The target is a GntR family transcriptional regulator: MLFRVDPASSVPLGDQIAACVRGALADGSAEPGERLPAARELADSLGVNVHTVLRGYQRLREEGLIELRRGRGAVIVPGVAAPDRARLVSRLREAAAEARELGLTEAEFLELARTSLS

The starting binder is a nanobody, numbered sequentially rather than by an antibody scheme: EVQLVESGGGLVQPGRSLTLSCAASGFTSSRSIFGWYRQAPGKQRELVAAIQLGNTKYADSVKGRFTISRDNAKNSIYLQMNSLRPEDTALYYCARAWNISGVYVAAVWGQGTQVTVSS

In silico complex, binder last:
């Protein structure tokens, strides 16, 4: 998977890093159970602050896509559902961006999501 | 987790050739990115070559002399090194890598295999 981070983009760099990881899961270039690069190594390689990488990894952890493992660092959640979950999260983030462009409040967007599940 | 075991290093004379092999085991896919890195004495580890689905990238210092390849059936990654020079002397590492913003960042390393090029 070839994702590029763009410092000129309005999207925070940490969110761009998270999108790269989700894309790699979705297209099969990364597998469940594989280790992500160490945050310091990735930060040094991209020329960004390590905290920017950690925010991206934290976002992925909150989305249920990675775990933090003692002695192994950040690891993609094991199991066959991880690619589908990464695709779902990507679609939700696209929908949320569109909702912001339409001027929806958070409450309005969440109600649309709730209704869609019924 | 992926495990990587390099082999094929040794002492060779300048101008000669050498093939490094990397046996990968554990979870990989045909889309996984692998790379060869090297670390010369007193220098930082540097990317030598990377491969994903037959697409390759090389360090400028090795273009035209080194070739990376992958055999998916054997789950093995190779580095053919031709026209070796003394400055190619280094500990060579196989790595499972990620491509982020055109930069290859290793997540898992092998143990390394020494290549020494001298008269």
């Amino acid at each position: 998977m070839l994702f590029r981070v763009d410092p000129a983009s309005s999207v925070p760099l940490g969110d761009q890093i998270a999108a790269c990881v989700r894309g790699a899961l979705a297209d099969g270039s990364a597998e469940p159970g594989e280790r992500l690069p160490a945050a310091r190594e990735l930060a040094d390689s991209l020329g960004v602050n390590v905290h920017t990488v950690l925010r991206g990894y934290q976002r992925l952890r909150e989305e249920g896509l990675i775990e933090l493992r003692r002695g192994r660092g950040a690891v993609i959640v094991p199991g066959v559902a991880a690619p589908d979950r990464a695709r779902l999260v990507s679609r939700l983030r696209e929908a949320a961006a569109e909702a912001r462009e339409l001027g929806l409040t958070e409450a309005e967007f969440l109600e649309l999501a709730r209704t869609s599940l019924s | 987790e992926v495990q990587l075991v390099e082999s094929g290093g040794g002492l060779v004379q300048p101008g000669r050739s050498l093939t490094l092999s990397c046996a990968a085991s554990g979870f990989t896919s045909s889309r996984s990115i692998f790379g060869w890195y090297r670390q010369a004495p007193g220098k930082q580890r540097e990317l030598v070559a990377a491969i994903q689905l037959g697409n390759t990238k090389y360090a400028d210092s090795v273009k035209g002399r080194f070739t990376i390849s992958r055999d998916n059936a054997k789950n093995s990654i190779y580095l053919q090194m031709n026209s070796l020079r003394p400055e190619d002397t280094a500990l060579y590492y196989c790595a499972r890598a990620w491509n982020i913003s055109g930069v290859y960042v290793a997540a898992v390393w092998g143990q390394g295999t020494q290549v020494t090029v001298s008269s």

All structures and binding outcomes here are computed predictions, and none has been measured.

Is R31Q, in the binder's CDR1, tolerated without loss of affinity? Yes, predicted affinity is about unchanged. R31 hydrogen-bonds to the backbone of target D27 and lies against G28 and S29, whereas the shorter glutamine reaches only target S29. CDR3 also shifts, gaining contacts with target F3 and losing others with V21, A24 and S29, so gains may offset losses. The starting design remains the template, the best design so far, on which each trial builds.

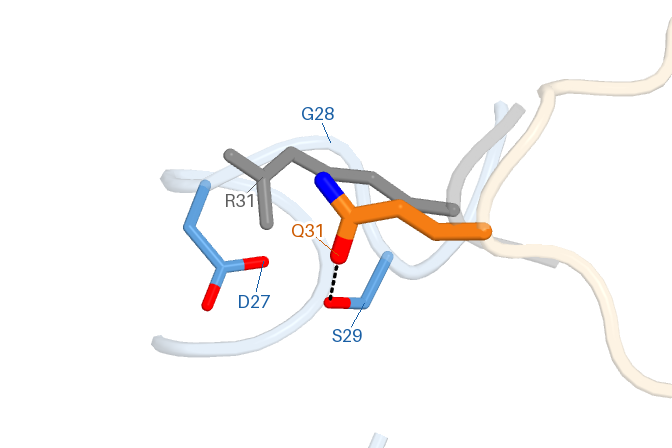
R31Q near target D27, G28 and S29, with the old side chain gray, the new one orange and target residues blue. In every panel, a dashed line is a polar contact in that particular model; some don't hold up in repeat predictions, and the text doesn't count them.

For binding to the target, is V105Y in CDR3 an upgrade or a downgrade? A predicted downgrade, so valine stays. V105 nestles against target P37, E41 and L42. The tyrosine variant cannot be placed reliably, leaving its contacts unknown, but a spot that suits a small branched side chain may lack room for a phenol ring.

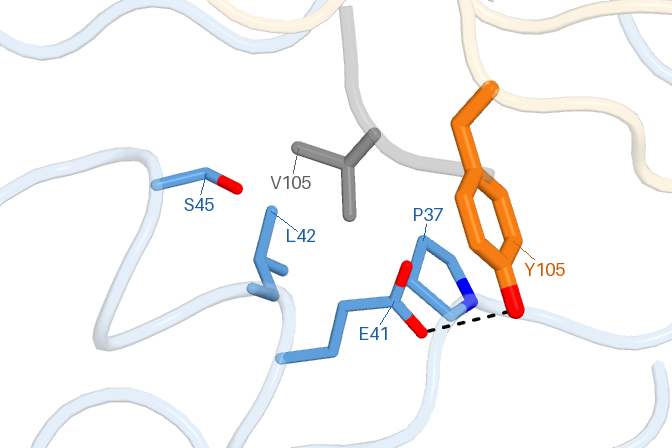
V105Y beside target P37, E41, L42 and S45.

Should K57Y, in CDR2, go into an affinity-maturation round? It is optional, as modelled binding seems unaffected. Neither lysine nor tyrosine keeps a steady hold on the target, which probably explains why exchanging a positive charge for an aromatic ring matters so little. The template keeps K57.

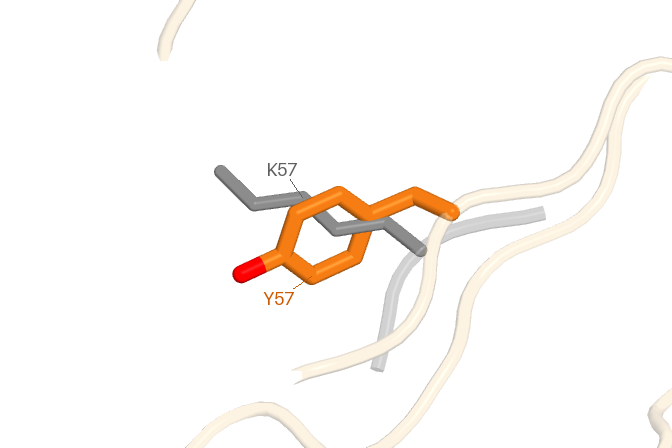
K57Y, with no target residue near enough to be drawn.

Hypothetically, would R31W in CDR1 make this nanobody worse at binding or better? Far worse, by prediction, and it is dropped. Arginine lies along target D27, G28 and S29, while the tyrosine-free exchange for tryptophan leaves no dependable binding arrangement. Since glutamine gives up the charge and the D27 hydrogen bond at no clear cost, the bulk of the rigid indole is the likelier problem.

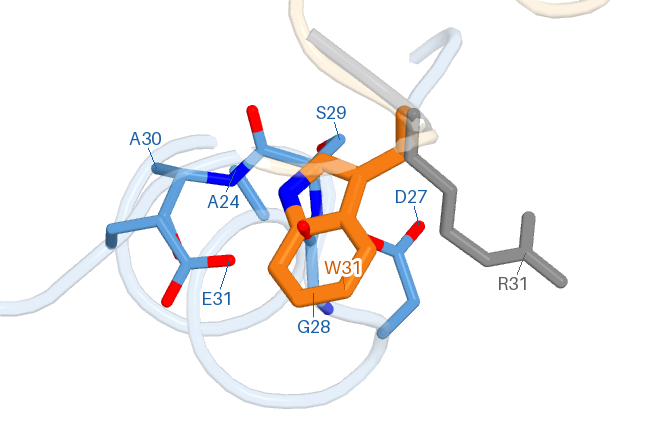
R31W overlaid on the template's pose, with target A24 and D27 through E31.

What is the verdict on I100F, in CDR3? Beneficial for predicted binding. Isoleucine touches target L42 and L46, while phenylalanine keeps L42 and extends to C20, V21 and P37. The larger ring appears to bridge a hydrophobic patch between target helices, apparently outweighing the loss of a salt bridge from binder E1 to target R72. The I100F variant becomes the template.

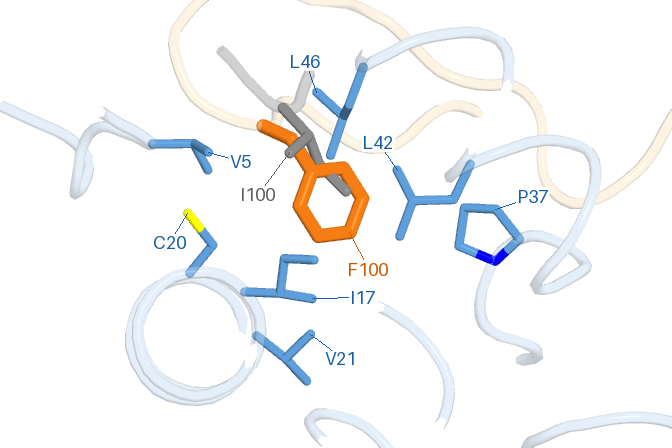
I100F among target V5, I17, C20, V21, P37, L42 and L46.

Does N99F, next door in CDR3, reduce the binder's affinity? No, computed affinity stays much as it is. Asparagine and phenylalanine both rest against target L2, so the added hydrophobic surface finds no new partner. Binder S101 loses a hydrogen bond to the backbone of target F3, and binder V103 parts from target L46, without evident net cost. N99 stays.

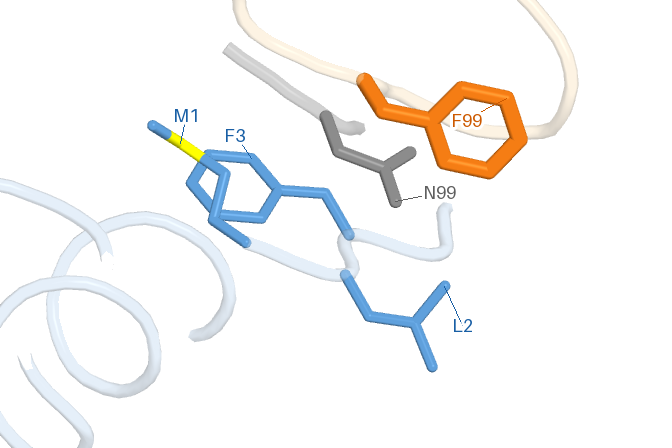
N99F next to target M1, L2 and F3.

Is the CDR3 replacement A107K tolerated without loss of affinity? No, predicted affinity falls sharply, and alanine is retained. Its methyl group sits against target L36 and P37, whereas the lysine variant has no trustworthy placement. A long, charged side chain is probably hard to accommodate so close to a nonpolar stretch of loop.

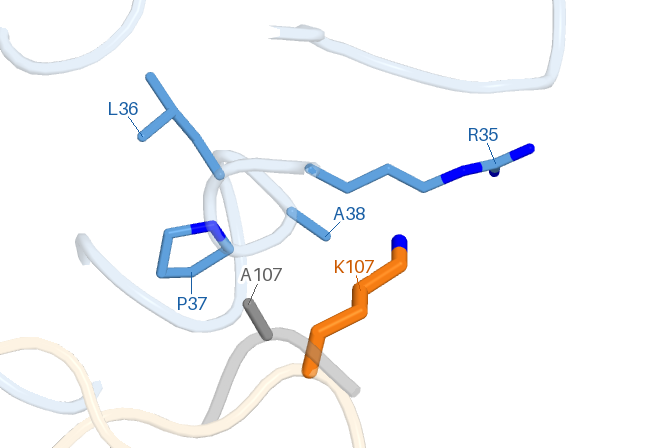
A107K alongside target R35, L36, P37 and A38.

Is the S101I variant, altered in CDR3, an upgrade or a downgrade for binding? An upgrade in the model. Serine hydrogen-bonds to the backbone of target F3, R4 and V5. Isoleucine has no hydroxyl to offer and instead leans on target V5 and Q16, while binder F100 gains contact with target I17. Better nonpolar packing, perhaps including a better seat for the neighbouring ring, seems to repay the lost hydrogen bonds. S101I joins I100F in the template.

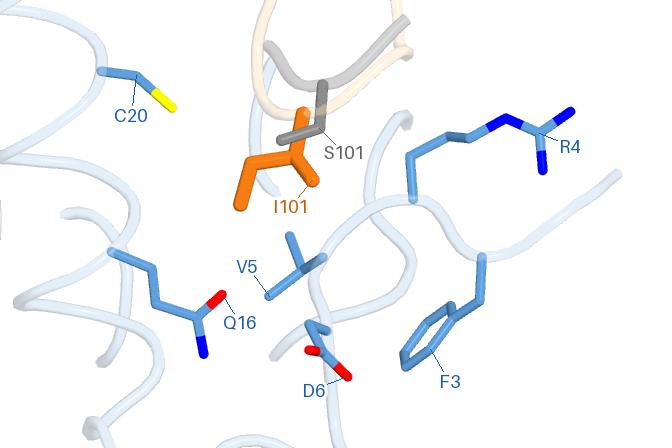
S101I with target F3, R4, V5, D6, Q16 and C20.

Should F100L in CDR3 be taken into affinity maturation? No, it seems to undermine modelled binding. In the template, F100 spans target I17, C20, V21, P37, L42 and L46, and leucine retains only C20, P37 and L42. Binder I101 picks up target I17, but binder V105 loses target S45. With both isoleucine and leucine trailing phenylalanine, this patch appears to need the breadth of a ring as well as hydrophobicity. F100 stays.

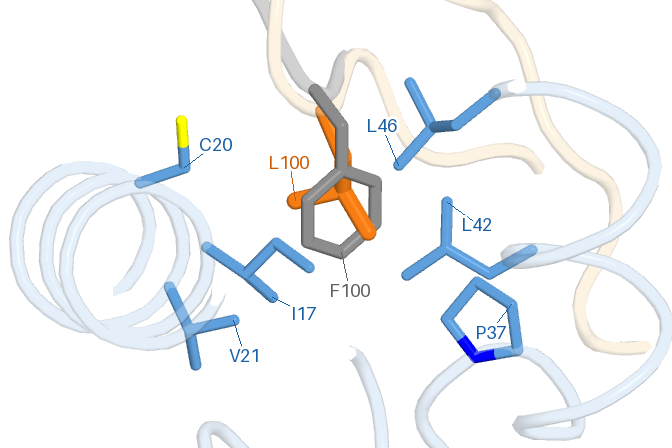
F100L amid target I17, C20, V21, P37, L42 and L46.

Would V103I, in CDR3, make binding worse or better? Neither, according to the prediction. Valine touches target S45 and L46, and the slightly larger isoleucine touches only L46. Elsewhere, binder E1 gains a salt bridge with target R35 and binder V105 loses contact with target E41. These small changes seem to balance out, and the template is unchanged.

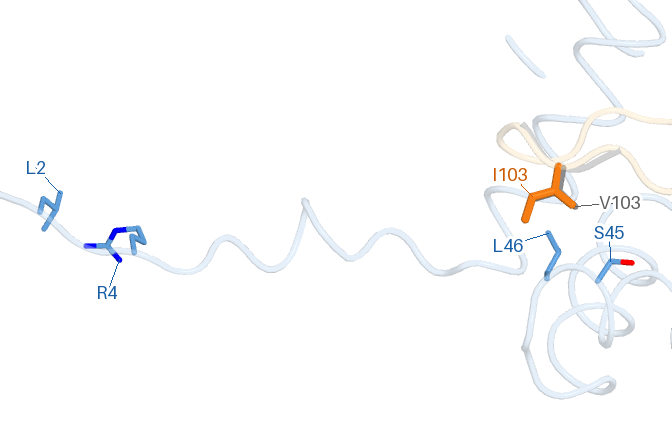
V103I near target L2, R4, S45 and L46.

And the verdict on S29G, in the binder's CDR1? Neutral for predicted binding. Serine hydrogen-bonds to the backbone of target G28 and rests on target E31, while glycine only grazes E31. That hydrogen bond evidently adds little, perhaps because water can stand in for the hydroxyl. The template keeps serine.

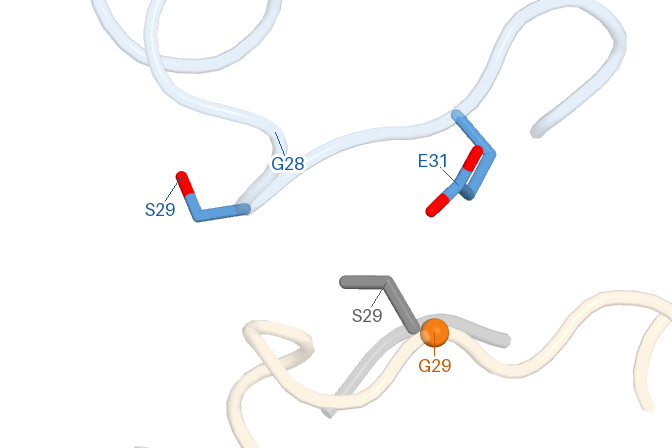
Binder replacement S29G beside target G28, S29 and E31.

Does G102Y in CDR3 reduce affinity for the target? Yes, it lowers predicted affinity and is set aside. Glycine has no persistent target contact, and tyrosine merely brushes target L2 while binder I101 loses its contact with target V5. Glycine may permit a backbone shape that positions its neighbours, so a residue can matter without touching the target.

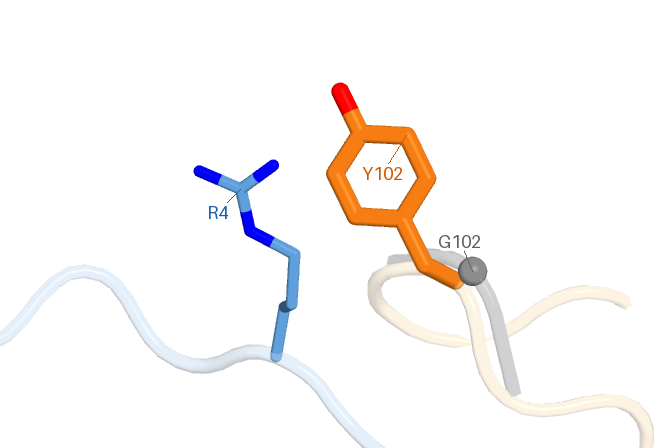
G102Y with target R4.

Can CDR3 take W98F without loss of affinity? Yes, and computed affinity even improves. Tryptophan contacts target V21, A24, A30, L36, P37 and I76 and hydrogen-bonds to the backbone of R35. Phenylalanine keeps A30, L36 and P37, adds E34 and gives up the rest. The contacts alone do not explain the gain, though the smaller ring may settle more easily against this target loop. W98F enters the template.

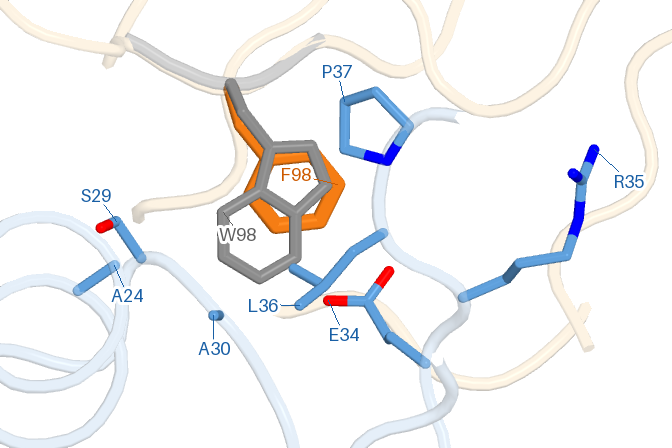
W98F among target A24, S29, A30 and E34 through P37.

For binding, is N99L in CDR3 an upgrade or a downgrade? Neither, as it is predicted to be a sideways move. Asparagine lies against target L2, whereas leucine makes only glancing contact with target C20. Together with the phenylalanine trial here, this suggests that extra hydrophobicity at binder position 99 has little to offer. Asparagine remains.

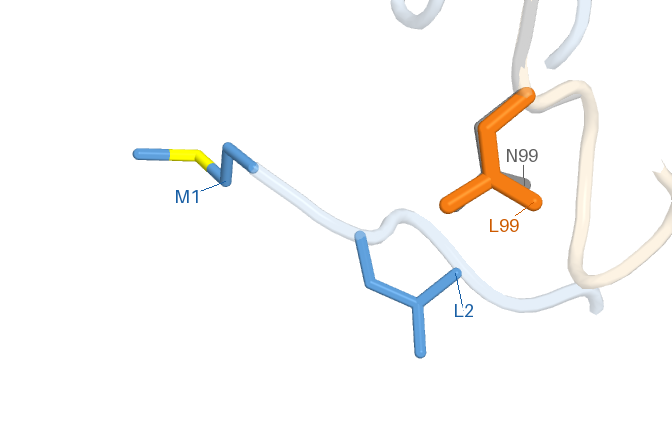
N99L near target M1 and L2.

Does A106Y, in CDR3, belong in an affinity-maturation round? No, it is expected to weaken binding, so alanine stays. A106 only skims target P37 and E41, while tyrosine presses against E41 and hydrogen-bonds to it. These added contacts do not account for the decline. Possibly the cost of fitting the ring, or of stripping water from the glutamate, exceeds what the new bond returns.

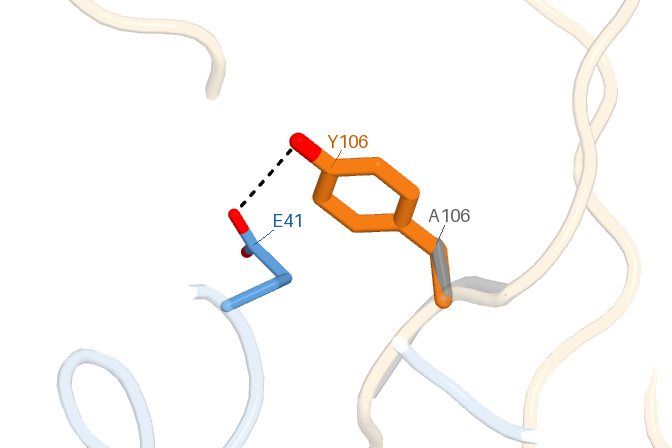
A106Y beside target E41.

Hypothetically, would V103N in CDR3 leave the nanobody worse at binding or better? Neither better nor worse in the model. Valine and the polar asparagine both touch target L46, and binder F27 gains a contact with target E31. As isoleucine is also neutral, position 103 seems undemanding among side chains of modest size. The template keeps valine.

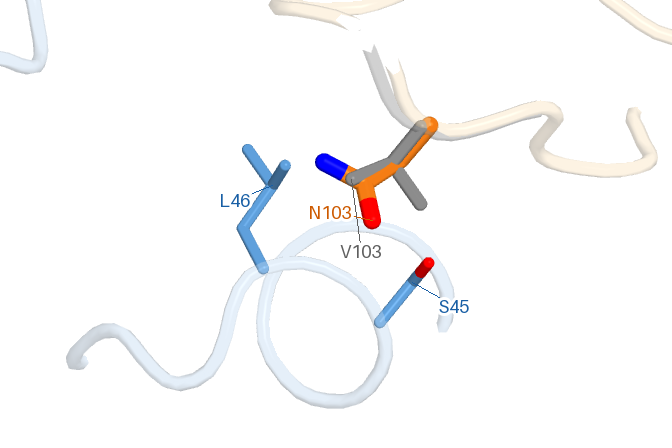
V103N next to target S45 and L46.

What is the verdict on F98K, in CDR3? Strongly detrimental to predicted binding, so F98 stays. Phenylalanine rests on target A30, E34, L36 and P37, while the lysine variant yields no reliable bound structure. Although target E34 offers an opposite charge, both aromatic residues fare much better here, suggesting that the site calls for a broad nonpolar face.

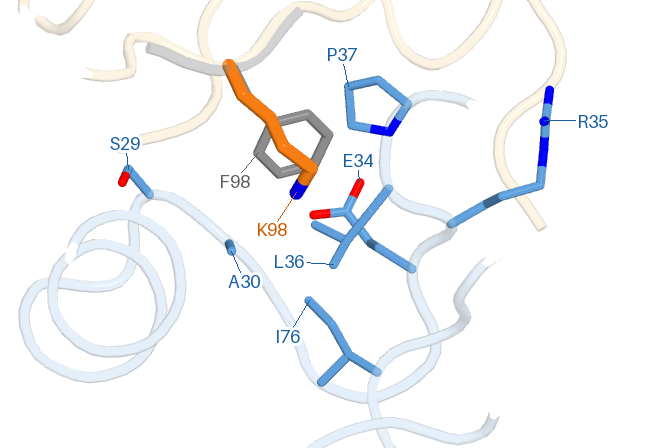
F98K overlaid on the template's pose, with target S29, A30, E34 through P37 and I76.

The best design carries W98F, I100F and S101I, and its predicted binding is far better than that of the starting nanobody: EVQLVESGGGLVQPGRSLTLSCAASGFTSSRSIFGWYRQAPGKQRELVAAIQLGNTKYADSVKGRFTISRDNAKNSIYLQMNSLRPEDTALYYCARAFNFIGVYVAAVWGQGTQVTVSS

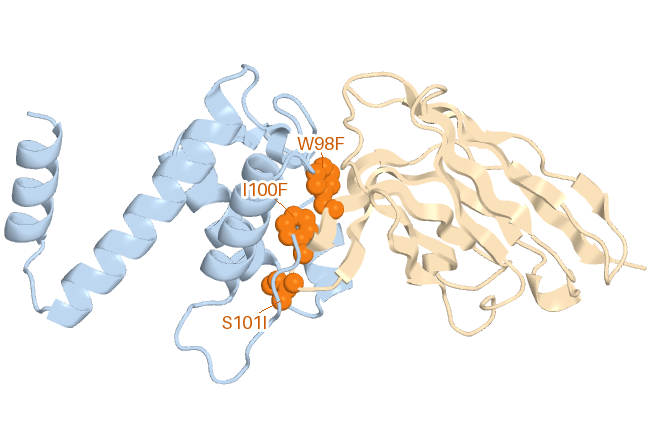
The whole final complex, with the target pale blue, the binder pale orange and side chains that differ from the start as orange spheres.

The predictions favor a binder that grips this target mainly through a hydrophobic CDR3. Phenylalanine is the best residue tried at position 100, where it covers target I17, C20, V21, P37, L42 and L46, and at position 98, where it meets target A30, E34, L36 and P37. Isoleucine is preferred to serine at 101, although it is not among the final design's steady contacts and may help indirectly. Around this core, the predictions favor keeping binder G102, V105, A106 and A107 small, with V105 and A107 fitting closely around target P37.

Polar contacts complete the modelled interface. Binder R96, never varied, forms a salt bridge with target E34, and binder S29 and R31 hydrogen-bond to the target backbone at G28 and D27, though either bond appears dispensable alone. Binder positions 57, 99 and 103 accept the replacements tried without benefit. The choices to avoid are lysine at 98 or 107, tryptophan at 31, tyrosine at 102, 105 or 106, and a smaller aliphatic side chain at 100. On this target, predicted binding seems to reward nonpolar side chains of well-matched size more than additional hydrogen bonds.